Substitutions in an antibody Fv against a Haladaptatus DUF7344 protein

The target was a DUF7344 domain-containing protein from Haladaptatus: MTSENNPFDTDASDPTDAQLKRVFTALKDPLRRETLRELSDREKDTISVDALCRTFGENPQVLEGTEYEGWEVESLRTELIHTHLPYLEDRKVLEYDTRSEMVRYRSHSIVEAALESLDDEQH

The starting Fv, numbered sequentially along each chain, was: VH: DVQLQESGPSLVKPSQTLSLTCSVTGDSITSDIWSWIRKFPGNRLEYMGYVENDGRAYYNPSLKSRISITRDTSKNQYYLDLNSVTTEDTATYYCANYRLSYWGQGTLVTVSA VL: DIVLTQSPATLSVTPGNSVSLSCRASQSVDEFLHWYQQKSHESPRLLIKYLDLQASGIPSRFRGRGRGTRFRLSINSVETEDFGMYFCQQTRNLNTTFGGGTKLEIK

Predicted starting complex, target first:
Amino acid sequence: MTSENNPFDTDASDPTDAQLKRVFTALKDPLRRETLRELSDREKDTISVDALCRTFGENPQVLEGTEYEGWEVESLRTELIHTHLPYLEDRKVLEYDTRSEMVRYRSHSIVEAALESLDDEQH
Amino acid sequence: DVQLQESGPSLVKPSQTLSLTCSVTGDSITSDIWSWIRKFPGNRLEYMGYVENDGRAYYNPSLKSRISITRDTSKNQYYLDLNSVTTEDTATYYCANYRLSYWGQGTLVTVSA
Amino acid sequence: DIVLTQSPATLSVTPGNSVSLSCRASQSVDEFLHWYQQKSHESPRLLIKYLDLQASGIPSRFRGRGRGTRFRLSINSVETEDFGMYFCQQTRNLNTTFGGGTKLEIK
Repeated sequence: MTSENNPFDTDASDPTDAQLKRVFTALKDPLRRETLRELSDREKDTISVDALCRTFGENPQVLEGTEYEGWEVESLRTELIHTHLPYLEDRKVLEYDTRSEMVRYRSHSIVEAALESLDDEQH
Repeated sequence: DVQLQESGPSLVKPSQTLSLTCSVTGDSITSDIWSWIRKFPGNRLEYMGYVENDGRAYYNPSLKSRISITRDTSKNQYYLDLNSVTTEDTATYYCANYRLSYWGQGTLVTVSA
Repeated sequence: DIVLTQSPATLSVTPGNSVSLSCRASQSVDEFLHWYQQKSHESPRLLIKYLDLQASGIPSRFRGRGRGTRFRLSINSVETEDFGMYFCQQTRNLNTTFGGGTKLEIK
């Protein structure tokens, strides 16, 4: 029986130390983590950038204790567009369409497991 | 393929406003975020800022009291205005997309009395 | 501002040999470091994005590596078209900055 390939898996065999490092490095930043948590929890796999940022405005506690604590929503939006969304797209974690300003999350088992592991440590 | 072309004056006097146009062909400017970068004599590069499809802009803090980046979707162009220039603003000016994967050819602007 | 310091300022190499260019950041930029080539009378050209991802159309002889504050661009078996300026850039924060460049020239 053949298993299905994960479309975000760039290694067809065992993940290398470098690929594991890339996943955990991508999740180092608290804004990237909270973005992926928000995307993974949604029933639909797409959200507009503005809607995503409104979620952070409504739930500022998810960024308390981080370097983003107290940032205005517009500043978080600019950081996402300039830095984090292009980075996550190039790592194949999500798709970011600048024309429509939409983000589509692509499920990735290693990313989701790492997020769950970080949640356990935080609590 | 996306092509970018800067245009505007090659000579500007101190205290005047430097105004440049970037003409985009091969795609709509609504499809990306668009930047201005300059290279000073001596090969120092400076990121100046960008403009988004909805007109929101980011400006380098060192320039933000003097700089404006705007766009006109009907002409498929975006613009740089830099006020109150001095001889230290002499540089080659480039337009580019925000990921800096497409660059214009650059235009040298000399600020001289 | 995050200061990027490139070294050496000039690197002389015989075609066919390999070189490594250095970029140091004044604080951590994580993986948000990019490399550009600029040949004489040309616009900058993106070579490497996000530490080690080759930009479209870039030959495999260009490789990036590093972590945190210390980064290197390697060029294996330098070709005559590789001579020119090389710049690093960080995009860790909105006030993105460039290094001062390394000139790669024929020995």

All structures and effects on binding were computed, so they are plausible estimates and not measurements.

Round 1 made light F32->Y in CDR-L1, and predicted binding was weaker than for the starting design, which remained the reference. The phenylalanine had rested against target R32, T83 and Y87. Tyrosine kept T83 and hydrogen-bonded to R32 but left Y87, while light E31 and Y50 also lost contacts. Accommodating the hydroxyl may have disturbed this patch more than new contacts between heavy Y98 and target H82 could repay.

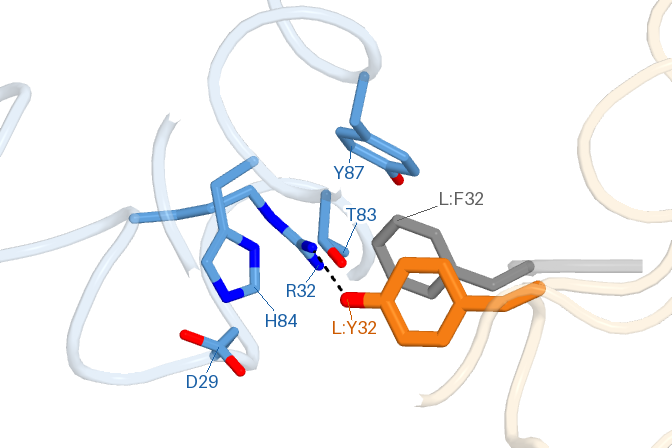
Light F32->Y is shown with target D29, R32, T83, H84 and Y87, with the old side chain gray, the new one orange and target residues blue. In every panel, a dashed line is a polar contact in that particular model; the description keeps to bonds found in a majority of the models.

Round 2 combined heavy I33->S in CDR-H1 with heavy R56->Q in CDR-H2 and was strongly disfavored by the calculation. Heavy I33 had only grazed target I81, whereas heavy R56 had formed salt bridges with target D50 and E74. The variant could not be placed reliably. Losing the positive charge was a plausible cause, though the two substitutions were not separated.

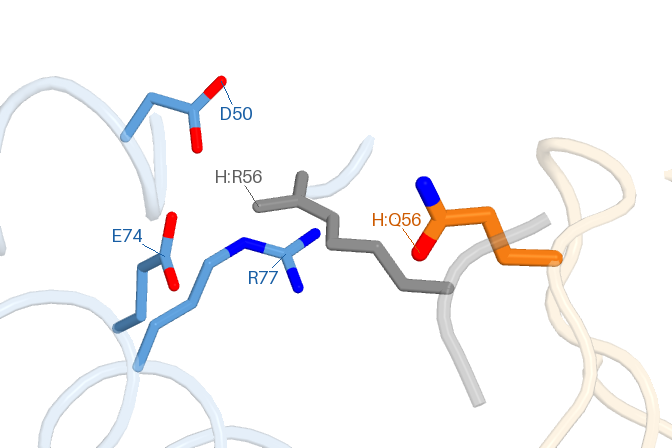
Heavy R56->Q is shown with target D50, E74 and R77.

In round 3, light L94->Y in CDR-L3 performed about as well as the reference in silico and was not kept. Both side chains lay against target T78 and H82, and the tyrosine residue added a hydrogen bond from its backbone to target E79. Elsewhere the heavy chain gained contacts and the light chain lost some. The site apparently had room for a ring without benefiting from it.

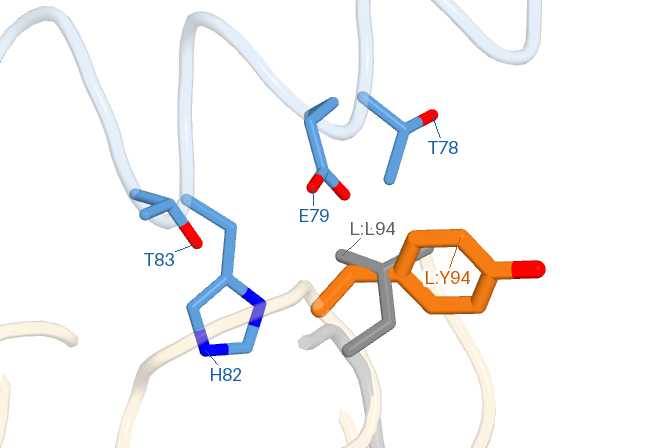
Light L94->Y is shown with target T78, E79, H82 and T83.

Light E31->W in CDR-L1, tried in round 4, was far inferior by the score. The glutamate had touched target T25, hydrogen-bonded to Y87 and paired with R91. No dependable pose emerged for the variant, but a bulky, neutral indole could not have reproduced that salt bridge, which probably contributed.

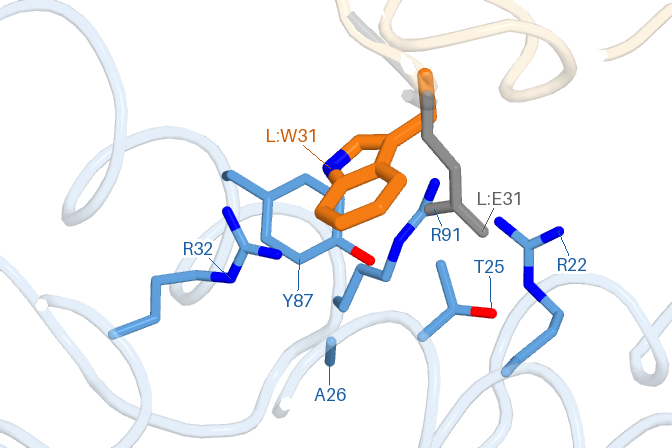
Light E31->W is shown with target R22, T25, A26, R32, Y87 and R91.

Round 5 introduced heavy T30->W in CDR-H1, which underperformed in silico. Threonine had made only glancing contact with target T98 and R99. Tryptophan settled against that arginine, but the salt bridge to it from heavy D27 disappeared, apparently a poor exchange.

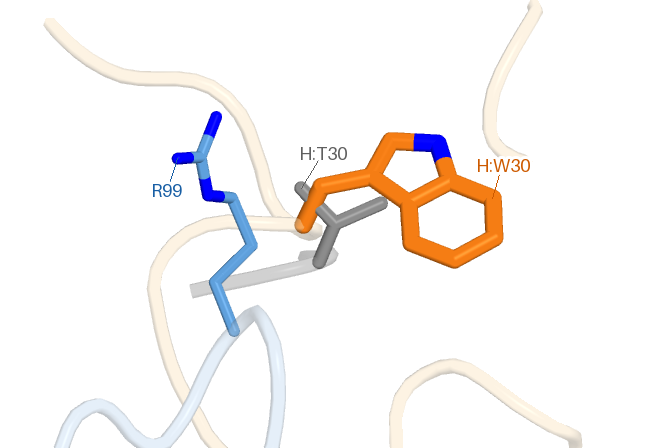
Heavy T30->W is shown with target R99.

Round 6 paired heavy R56->M with light L94->N and was predicted to destabilize the complex severely. Methionine removed the charge facing target D50 and E74, while asparagine put a polar amide where leucine had covered target T78 and H82. The modelled arrangement was too uncertain to interpret, and either loss could have mattered.

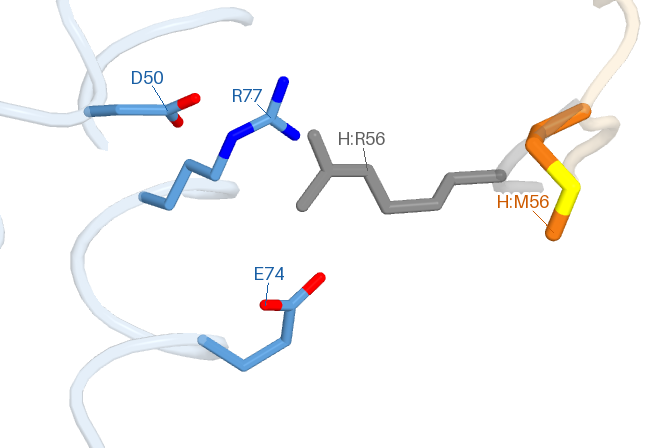
Heavy R56->M is shown with target D50, E74 and R77.

In round 7, light D30->E in CDR-L1 outperformed the starting design in silico and became the reference. Aspartate had formed a salt bridge with target K28; glutamate, one methylene longer, paired with target R32 instead. Hydrogen bonds appeared from heavy N53 to the backbone of target R99 and from the light N93 backbone to target H82. These changes presumably outweighed the lost salt bridges from heavy R99 to target D90 and from light D52 to target R91.

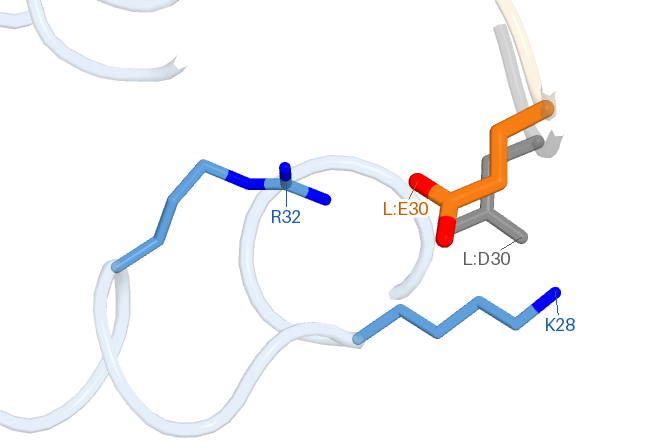
Light D30->E is shown with target K28 and R32.

Round 8 tested light F32->L, and the calculation disfavored it. Leucine held on to target Y87 but no longer reached R32 or T83. Together with round 1, this suggested that the site suited an unsubstituted aromatic ring, broad enough to span the patch and with no hydroxyl to accommodate.

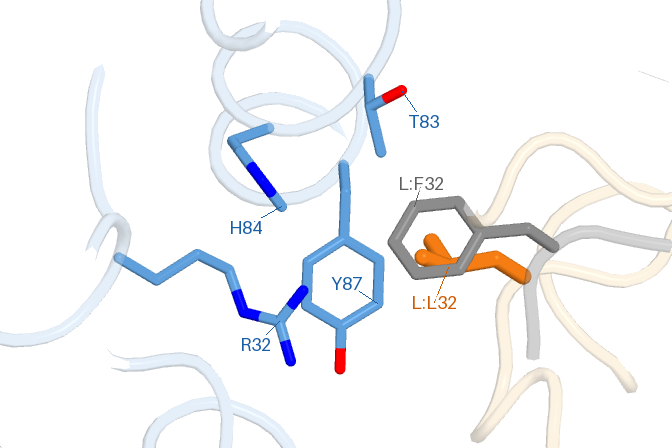
Light F32->L is shown with target R32, T83, H84 and Y87.

With light E31->R in CDR-L1 and light L53->F in CDR-L2, round 9 gave much weaker predicted binding and no trustworthy pose. The leucine had only brushed target D90 and R91, while the glutamate had been salt-bridged to R91. Putting one arginine beside another was the likelier problem, consistent with round 4, although a cost from the phenylalanine could not be excluded.

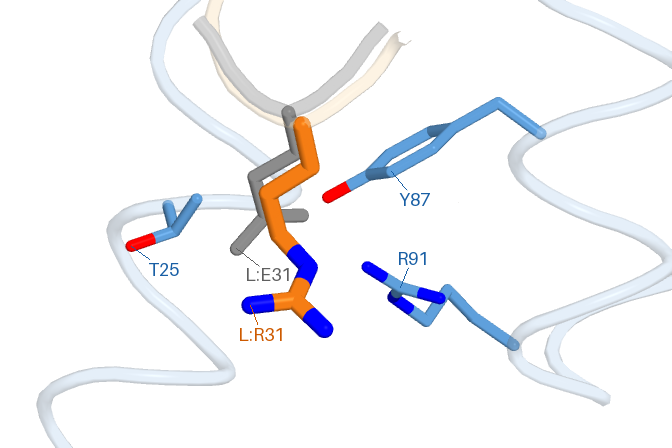
Light E31->R, laid onto the earlier design's pose, is shown with target T25, Y87 and R91.

Round 10 made light E30->V and light L94->V, and the pair underperformed the reference by a wide margin in silico. The first substitution removed the carboxylate paired with target R32, and the second shortened the side chain lying on target T78 and H82. The variant had no well-defined placement, and the effect could not be assigned to either alone.

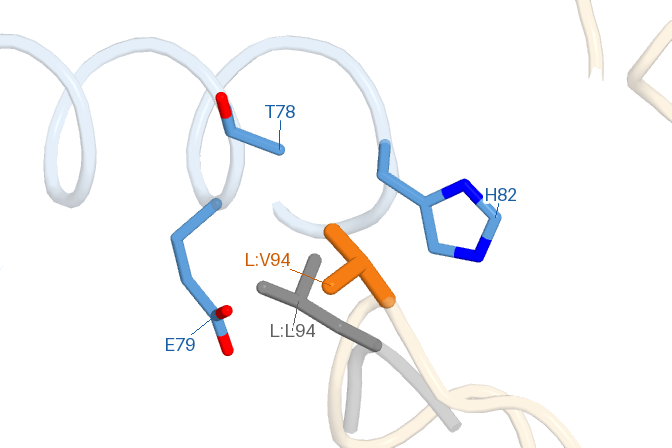
Light L94->V is shown with target T78, E79 and H82.

Heavy E52->K and heavy R56->K, both in CDR-H2, came together in round 11 and were inferior by the score. At heavy position 52, a salt bridge with target R77 gave way to neighbouring positive charges. At heavy position 56, lysine retained the charge but made no lasting contact with target D50 or E74, perhaps for want of arginine's reach and broad guanidinium group. Hydrogen bonds to target T83, Y87 and T98 were lost as well.

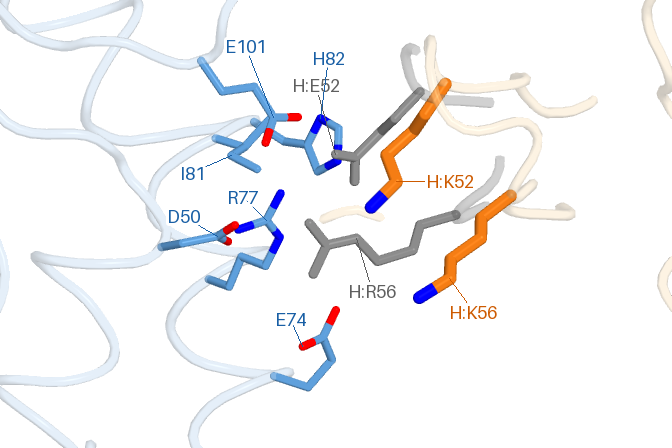
Heavy E52->K and R56->K are shown with target D50, E74, R77, I81, H82 and E101.

Round 12 made heavy D32->N in CDR-H1, which was favored by the calculation and joined light E30 in the reference. Both acid and amide scarcely reached target T98, so the direct contacts did not explain the result. Elsewhere, heavy R99 regained its salt bridge with target D90, heavy Y98 met target I81 and light L53 met target R91, while light N93 lost its hydrogen bond. Removing the charge may have acted indirectly.

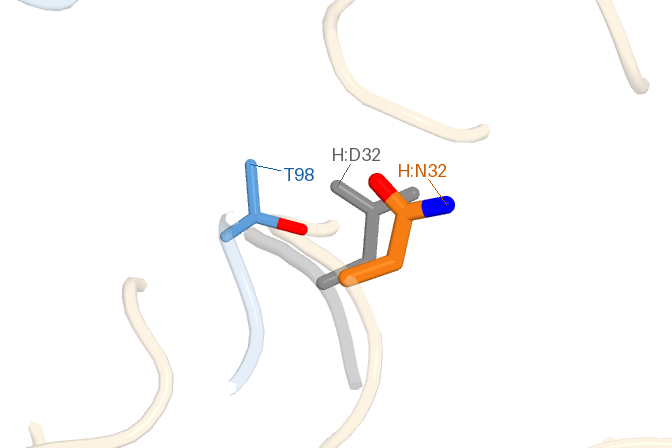
Heavy D32->N is shown with target T98.

In round 13, heavy S31->N and heavy I33->Y in the same loop were together predicted to stabilize the complex, and both entered the reference. The asparagine kept the hydrogen bond from its backbone to target T98 and also lay against target R99, hydrogen-bonding to it. Isoleucine had packed only against target T98, whereas tyrosine spread across I81, Y96 and T98 and hydrogen-bonded to Y96 and E101. A ring with a polar tip seemed well matched to this mixed surface, though neither substitution was tested alone.

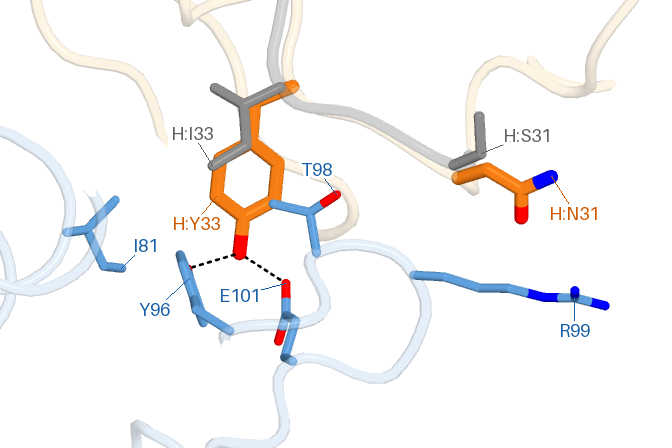
Heavy S31->N and I33->Y are shown with target I81, Y96, T98, R99 and E101.

Round 14 tried heavy Y98->L in CDR-H3; predicted binding was weaker, and the reference stood. Tyrosine had rested on target P86 and T98, but leucine merely skimmed target I81 and H82. Light D52 and L53 also lost their contacts with target R91, suggesting that the ring helped seat both chains.

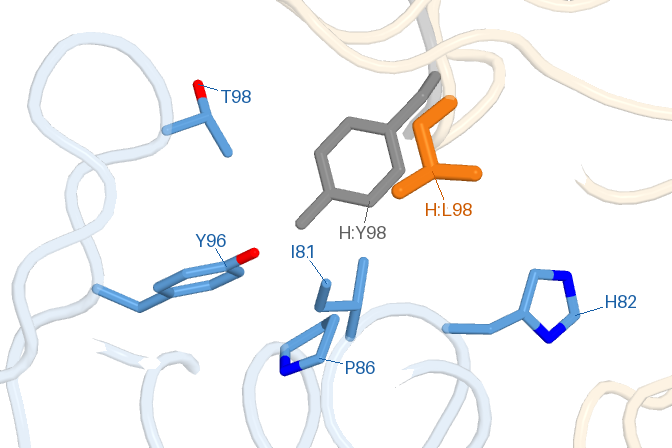
Heavy Y98->L is shown with target I81, H82, P86, Y96 and T98.

The best design was that of round 13, carrying light D30->E and heavy S31->N, D32->N and I33->Y. It was far superior to the start by the score, although its interface was predicted with only moderate confidence. Its sequence was: VH: DVQLQESGPSLVKPSQTLSLTCSVTGDSITNNYWSWIRKFPGNRLEYMGYVENDGRAYYNPSLKSRISITRDTSKNQYYLDLNSVTTEDTATYYCANYRLSYWGQGTLVTVSA VL: DIVLTQSPATLSVTPGNSVSLSCRASQSVEEFLHWYQQKSHESPRLLIKYLDLQASGIPSRFRGRGRGTRFRLSINSVETEDFGMYFCQQTRNLNTTFGGGTKLEIK

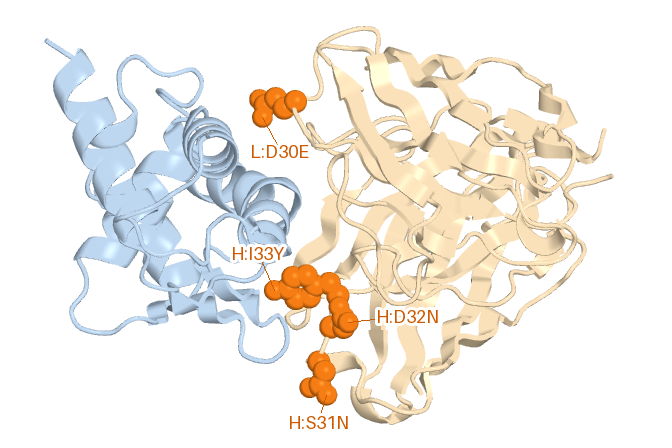
The whole final complex is shown with the target pale blue, the binder pale orange and the side chains that differ from the start as orange spheres.

Overall, the predictions favored aromatic packing supported by matched charges. On the light chain, that meant glutamates at positions 30 and 31 facing target R32 and R91, and phenylalanine at 32 over target T83 and Y87; leucine or tyrosine served at 94. On the heavy chain, they favored asparagines at 31 and 32 with tyrosine at 33 around target T98, tyrosine at 98 against target P86, and E52 and R56 opposite target R77 and the D50/E74 pair, respectively. Heavy R99 and light K49 and Y50 also engaged the target helix around D90 but were never varied. The calculations argued against removing or reversing the paired charges, replacing light F32 or heavy Y98 with leucine, adding a hydroxyl to light F32, and placing tryptophan at heavy position 30.